Biochemist: The target is a TfoX C-terminal domain-containing protein: MSPTNPTTSDPVSTIRNLGPASDAGYARAGITSATQLRDLGPDAAYAMLMAAGTQPHFIGYYALVMGLQGRPWNDCKGDEKKALRVRFDAIKTRAARDETAAPAGIERFLDQIGVGTKR

The starting minibinder is: SKMKKLEEVVSRKLDKFWGGSISDENREQFLRFLRENGVEKLLELFKKLEEGDEEDFEEIERELRKVENQ

A model of the two together, with the target as the first chain:
């Protein structure tokens, strides 16, 4: 058994709902393997996509969440979809605040000294 | 053809909605829906799926109507 390094040995496009061209988009955000993406979880990964310039779309977010669970994107409905909407909106709100404050590297520094906001 | 142009517009917007690239399986689901139901029903579907992102629907709607009106 070999632990995977975040490289191209296990592309993100092996995750359900994601196509082969997603590999380049996720690589732009610093996510180069499905193992890395699973370790980050959908909320951290989606925030990294947004920081790298991806426009936020709710369907793209919940398709990622479902894909990491091995589920088709259209399983997302009802109370589950409402809960994901709350999570998606929180990610968007935090990213919007960070965009007006500083580039991504400086954003982490500012959070460390308490300049960032909750949620 | 006009339908092929509509498929290209939809395909590009689906890639943007997925934040990268939609899978071939999921892309074909939407393109088949477009072919069988027409652009109006596809726009209604997108609205339900995106809930609250009206500006994105307005953009794809404008692009599809341009192709449809050619």
């Amino acid at each position: 058994m070999s632990p995977t390094n975040p490289t191209t040995s296990d592309p993100v496009s092996t995750i359900r709902n994601l196509g082969p061209a997603s590999d380049a988009g996720y690589a732009r955000a610093g996510i180069t393997s499905a193992t890395q993406l699973r370790d980050l979880g959908p909320d951290a990964a989606y925030a990294m996509l947004m920081a790298a310039g991806t426009q936020p779309h709710f369907i793209g977010y919940y398709a990622l969440v479902m894909g990491l669970q091995g589920r088709p994107w259209n399983d997302c409905k009802g109370d589950e979809k409402k809960a994901l909407r709350v999570r998606f909106d929180a990610i968007k709100t935090r990213a919007a605040r960070d965009e007006t404050a500083a580039p991504a590297g400086i954003e982490r520094f500012l959070d460390q000294i308490g300049v960032g906001t909750k949620r | 053809s006009k339908m092929k142009k509509l498929e290209e517009v939809v395909s590009r917007k689906l890639d943007k909605f997925w934040g990268g690239s939609i899978s071939d399986e999921n892309r074909e689901q939407f393109l088949r829906f477009l072919r069988e139901n027409g652009v109006e029903k596809l726009l209604e579907l997108f609205k339900k799926l995106e809930e609250g992102d009206e500006e994105d629907f307005e953009e794809i709607e404008r692009e599809l109507r341009k192709v449809e009106n050619q």

Structural biologist: All structures and binding changes here are computed predictions, not laboratory measurements.

Biochemist: Which binds more strongly, the starting binder or its K48Q variant?

Structural biologist: The starting binder is predicted to be stronger. Lys48, in helix 3, hydrogen-bonds through its backbone to target Lys81, which glutamine only grazes. Binder Trp18 and Leu49 also lose hydrogen bonds, suggesting a wider disturbance.

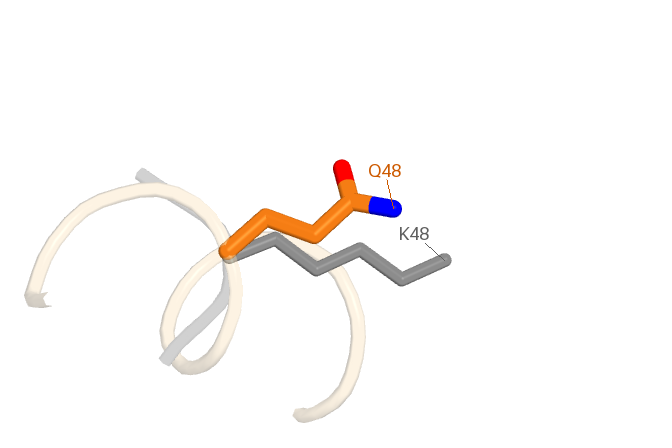
K48Q, with the old side chain gray and the new orange; target residues, otherwise blue, are too distant to appear. Only one of the repeated predictions is pictured each time, with dashes for its possible hydrogen bonds; a bond that most other predictions lack is treated as absent in the text.

Biochemist: What happens if we introduce E50F and F57Y?

Structural biologist: Predicted binding increases, so both carry forward. In helix 3, Phe50 gives up Glu50's contacts with target His57, Phe58 and Arg85 but still rests against target Ile59, which may prefer a nonpolar neighbour. Binder position 57 makes no lasting contact either way. Neither swap can be credited alone.

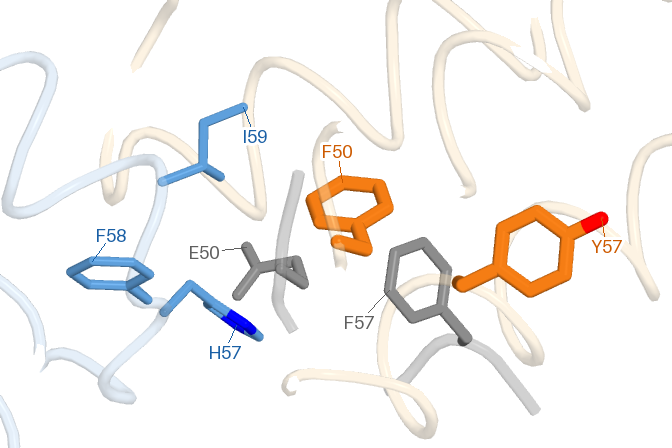
E50F and F57Y, with target His57, Phe58 and Ile59.

Biochemist: Should N26F with D53Y go into affinity maturation?

Structural biologist: No, the pair badly undermines predicted binding. In helix 2, Phe26 touches target Ala63 and Trp73 but cannot make Asn26's hydrogen bond to target Asn17. Loop residue Tyr53 reaches target Pro56, His57 and Phe88, sacrificing Asp53's salt bridge to target Arg85. The added packing apparently cannot replace those polar links.

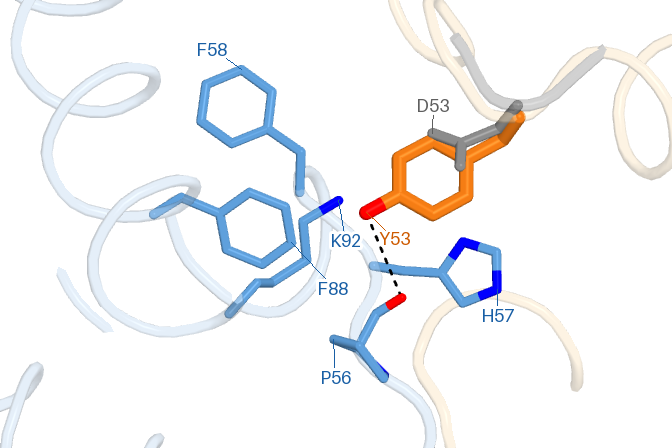
D53Y, the old binder overlaid on the new pose, with target Pro56, His57, Phe58 and Phe88.

Biochemist: How would you describe the impact of S21A with D53E?

Structural biologist: Most likely negative, by prediction. Glu53 keeps the salt bridge, but loop residue Ala21 loses serine's hydrogen bonds to target Gly19, Ala21 and Ser22. Removing the hydroxyl may loosen this loop, though the trial doesn't isolate it.

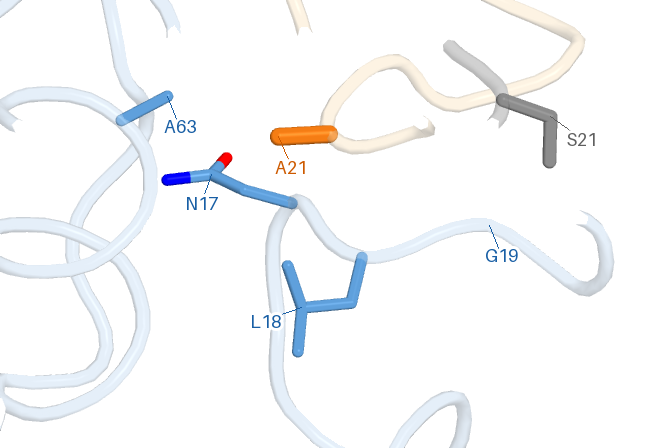
S21A, the old binder overlaid on the new pose, with target Asn17, Leu18, Gly19 and Ala63.

Biochemist: Does Q29E outperform the best design so far?

Structural biologist: Yes, it is predicted to bind better, and it is kept. Gln29, in helix 2, hydrogen-bonds to target Trp73, whereas glutamate only brushes it in this model. The contacts don't explain the gain.

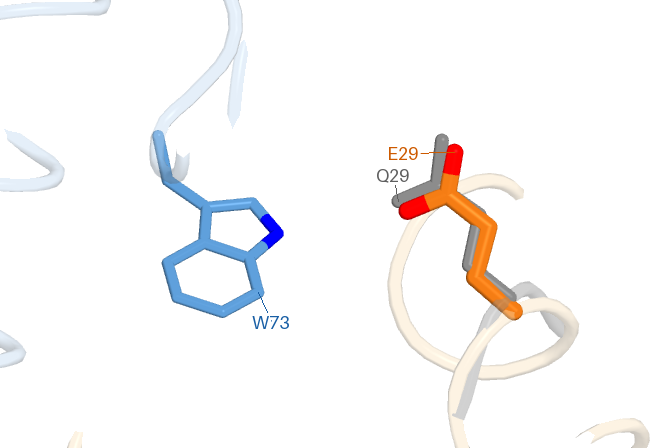
Q29E beside target Trp73.

Biochemist: How does G20Q with D56A rank against that design?

Structural biologist: The best design so far is much stronger in the predictions. Loop residue Gln20 reaches target Ser22, Tyr26 and Leu49, and the pose shifts. In helix 4, Ala56 loses aspartate's hydrogen bond and packing with target His57. Either change could be responsible.

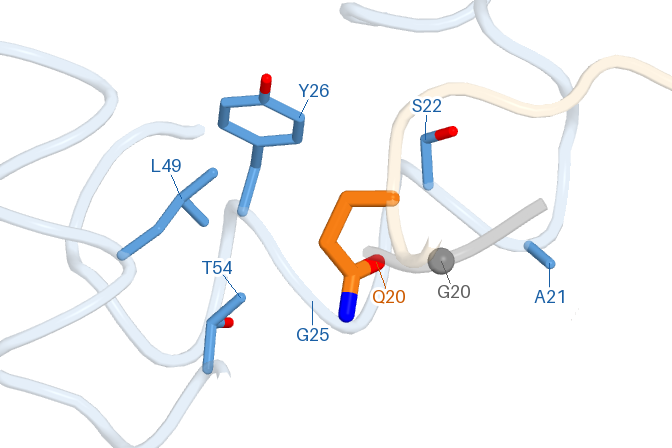
G20Q with target Ala21, Ser22, Tyr26 and Leu49.

Biochemist: Suppose we introduce S23N and D53T?

Structural biologist: Predicted binding falls sharply. Loop residue Ser23 pairs backbone to backbone with target Asn17; Asn23 instead bonds to target Asn74, with the binder docked differently. Thr53 also loses the salt bridge, so two likely anchors disappear together.

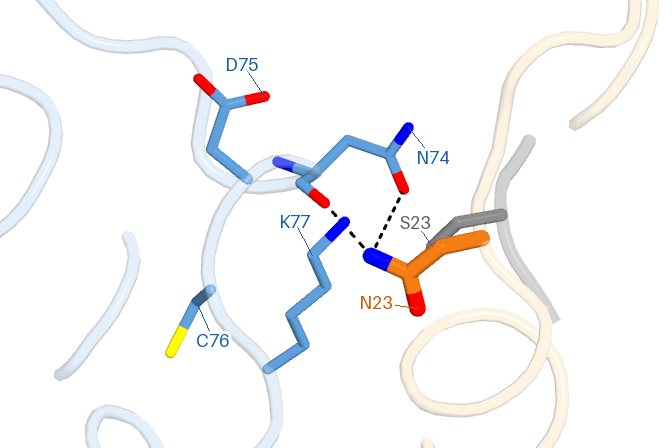
S23N, the old binder overlaid on the new pose, with target Asn74, Asp75, Cys76 and Lys77.

Biochemist: Is W18F worth including?

Structural biologist: No, it severely weakens modelled binding. Trp18, in helix 1, nestles against target Ile59, Ala63 and Trp73 and hydrogen-bonds to the backbone of target Asn17. Phenylalanine, smaller and lacking the ring NH, retains only Ile59 and Ala63. Both size and hydrogen bonding probably matter.

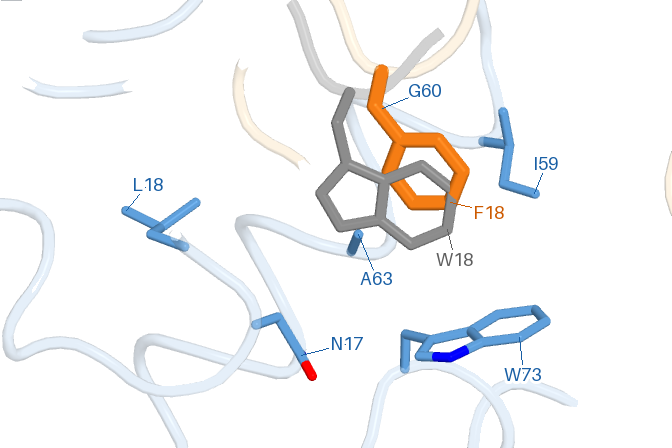
W18F with target Asn17, Ile59, Ala63 and Trp73.

Biochemist: What is the impact of N26Y with F50Y?

Structural biologist: Strongly negative, the predictions suggest. Tyr50 still lies against target Ile59, and Tyr26 against target Trp73, but Asn26's hydrogen bond to target Asn17 vanishes. Binder Phe17 and Trp18 lose contacts too, as they do alongside Phe26, hinting that a ring fits poorly at 26.

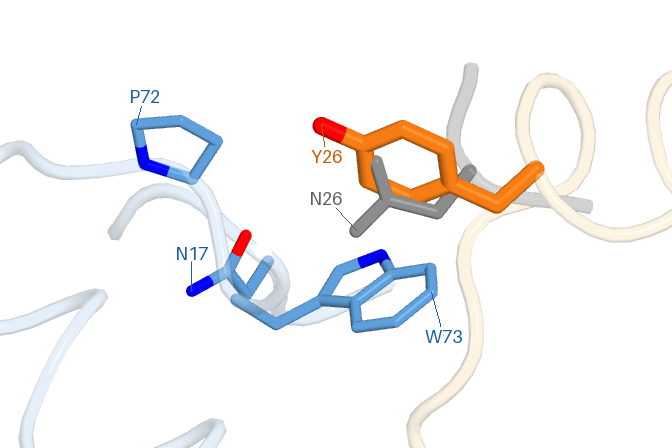
N26Y with target Asn17, Pro72 and Trp73.

Biochemist: Does L49F beat the best design so far?

Structural biologist: No, it is predicted to underperform. In helix 3, Phe49 preserves leucine's contacts with target Trp73 and Lys81 and adds a backbone hydrogen bond to target Tyr62. Those contacts leave the decline unexplained.

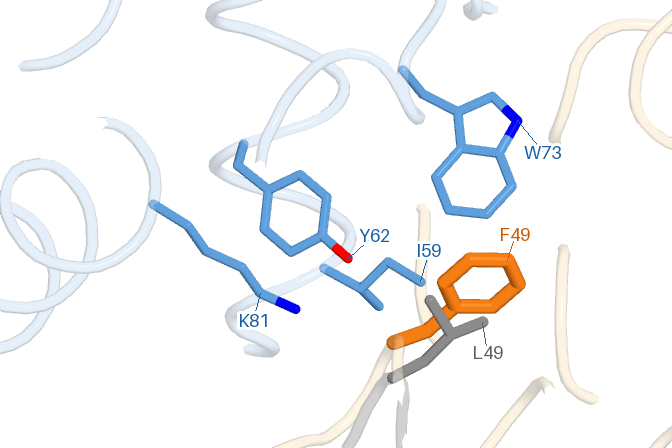
L49F with target Ile59, Tyr62, Trp73 and Lys81.

Biochemist: Which is stronger, F17H with F30Y or the best design so far?

Structural biologist: The best design so far, by a wide predicted margin. Its Phe17, in helix 1, sits against target His57 and Ile59, and its Phe30, in helix 2, against target Trp73. More polar rings may suit these surfaces poorly, but the variant cannot be placed reliably, so its contacts are unknown.

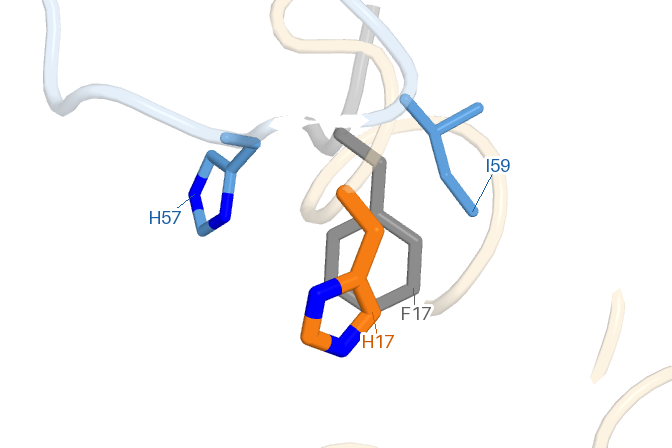
F17H with target His57 and Ile59.

Biochemist: What happens with W18F and N69K together?

Structural biologist: Computed binding drops steeply. Phe18 again loses tryptophan's contacts with target Asn17 and Trp73. Position 69, in helix 4, has no stable contact before or after, so lysine apparently offers no rescue.

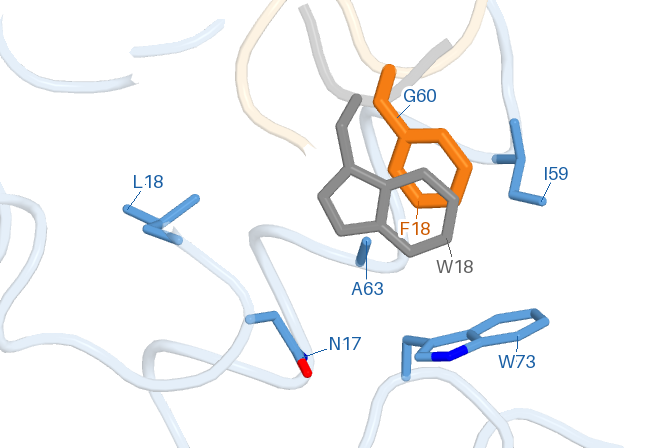
W18F with target Asn17, Ile59, Gly60, Ala63 and Trp73.

Biochemist: Should G20A and L45Y go in?

Structural biologist: Yes, they boost predicted binding, and both stay. Ala20 settles against target Ser22, which glycine hardly reaches. Tyr45, in helix 3, skims target Trp73, where leucine has no lasting contact, and binder Leu49 regains its packing with target Ile59. The fit may be snugger, though either swap could account for it.

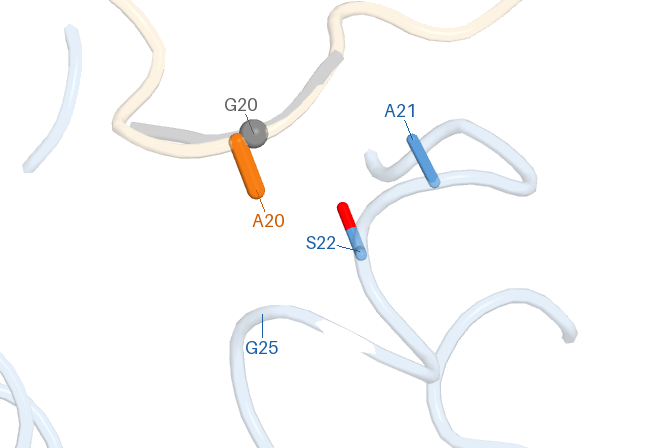
G20A with target Ala21, Ser22 and Gly25.

Biochemist: How would you judge S23H with F30W?

Structural biologist: Very negative for predicted binding. Trp30 keeps phenylalanine's contact with target Trp73. His23 still touches target Asn17 but loses the backbone pairing, and binder Ser21 loses hydrogen bonds too. Extra bulk at either position may displace the loop.

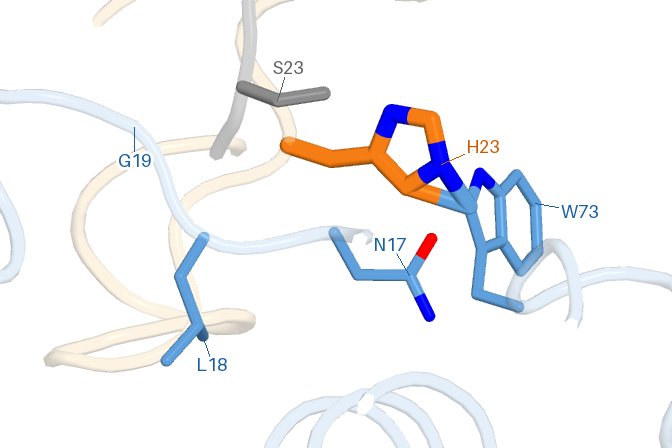
S23H with target Asn17, Leu18, Gly19 and Trp73.

Biochemist: Does I22T outperform the best design so far?

Structural biologist: No, they are predicted to perform alike, so Ile22 stays. Isoleucine only grazes the target, while Thr22's backbone bonds to target Gly19 and Ser22. Binder Phe17 and Trp18 lose contacts, however, perhaps cancelling the loop's gains.

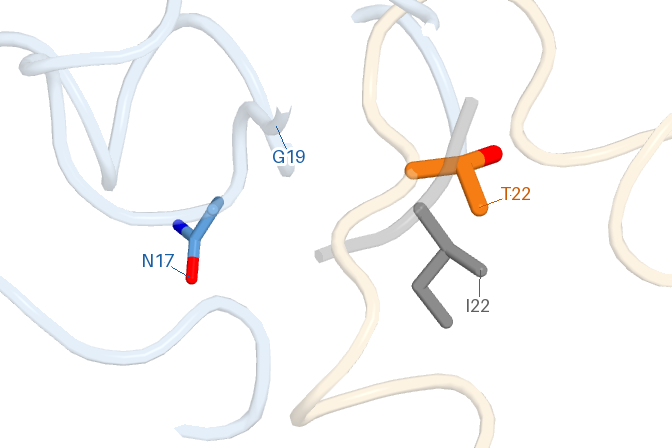
I22T with target Asn17 and Gly19.

Biochemist: Where does F17L with D53I rank?

Structural biologist: Far below the best design so far in predicted binding. Leu17 keeps target His57 but loses phenylalanine's contacts with target Ile59 and Gly60. Uncharged Ile53 cannot form the salt bridge to target Arg85. Both losses plausibly contribute.

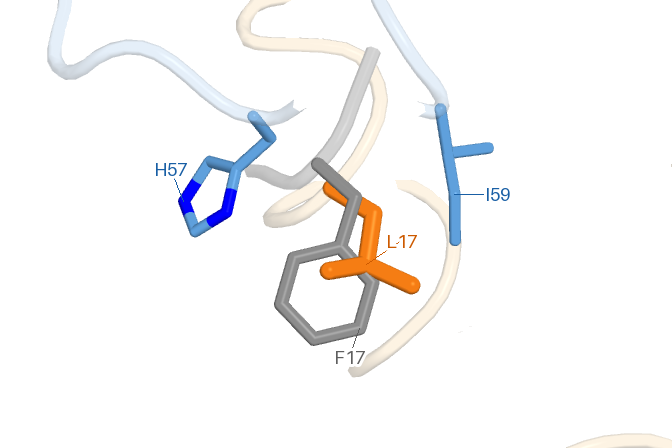
F17L with target His57 and Ile59.

Biochemist: And if we introduce F17V?

Structural biologist: Predicted binding decreases. Val17 retains the contacts with target His57, Ile59 and Gly60, but binder Leu49, Phe50 and Asp56 each lose ground. The larger phenylalanine may help seat these neighbours.

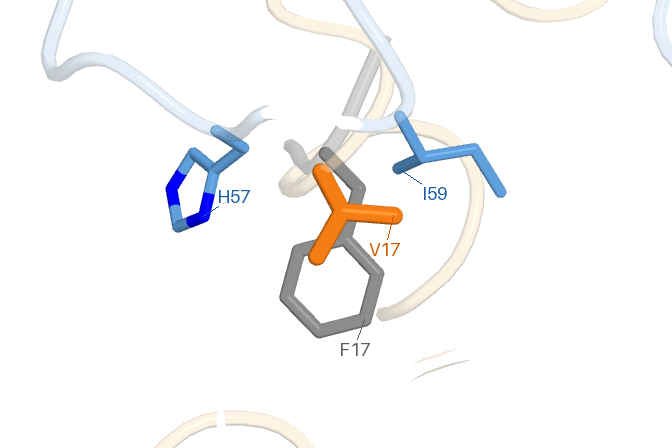
F17V with target His57 and Ile59.

Biochemist: Does D53Q belong in affinity maturation?

Structural biologist: No, it is expected to weaken binding. Neutral glutamine only brushes target Arg85, losing aspartate's salt bridge. Contacts elsewhere change much as with the harmless I22T, which points to the missing charge as the cause.

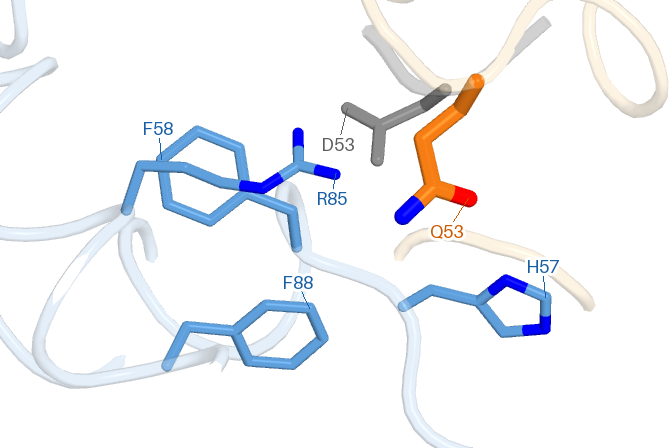
D53Q with target His57, Phe58, Arg85 and Phe88.

Biochemist: Which design is best overall?

Structural biologist: The one carrying G20A, Q29E, L45Y, E50F and F57Y. It has a confidently modelled interface and is predicted to bind far better than the start: SKMKKLEEVVSRKLDKFWGASISDENREEFLRFLRENGVEKLLEYFKKLFEGDEEDYEEIERELRKVENQ

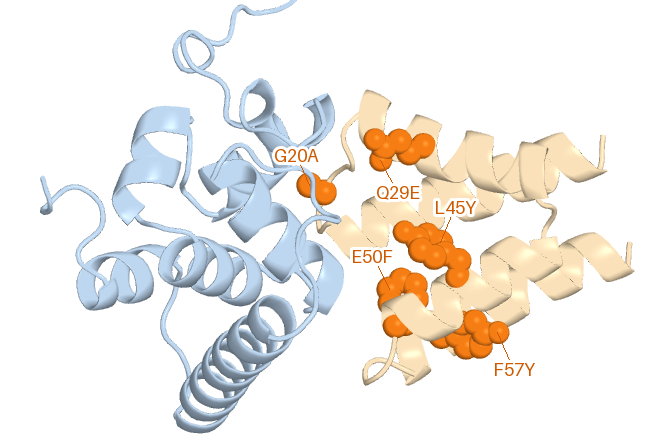
The final complex, target pale blue and binder pale orange, with side chains changed from the start as orange spheres.

Biochemist: So what does this target want from a binder?

Structural biologist: The predictions favor a nonpolar core around target Ile59, Ala63 and Trp73, supplied by binder Phe17, Trp18, Phe30, Leu49 and Phe50. Single swaps support phenylalanine over valine at 17, tryptophan over phenylalanine at 18, and leucine over phenylalanine at 49.

Around that core, they favor compact binder residues: Ala20 against target Ser22, with Ser21, Ser23 and Asn26 hydrogen-bonding along the target's Asn17 to Ser22 stretch. That evidence comes from paired swaps, so it is less certain. Acidic residues complete the interface: Asp53 pairs with target Arg85, Asp56 with target His57, and Glu29 hydrogen-bonds to target Trp73 in the final model.

The predictions argue against shrinking the binder's aromatics at 17 and 18, putting rings at 23 or 26, or removing the negative charge at 53.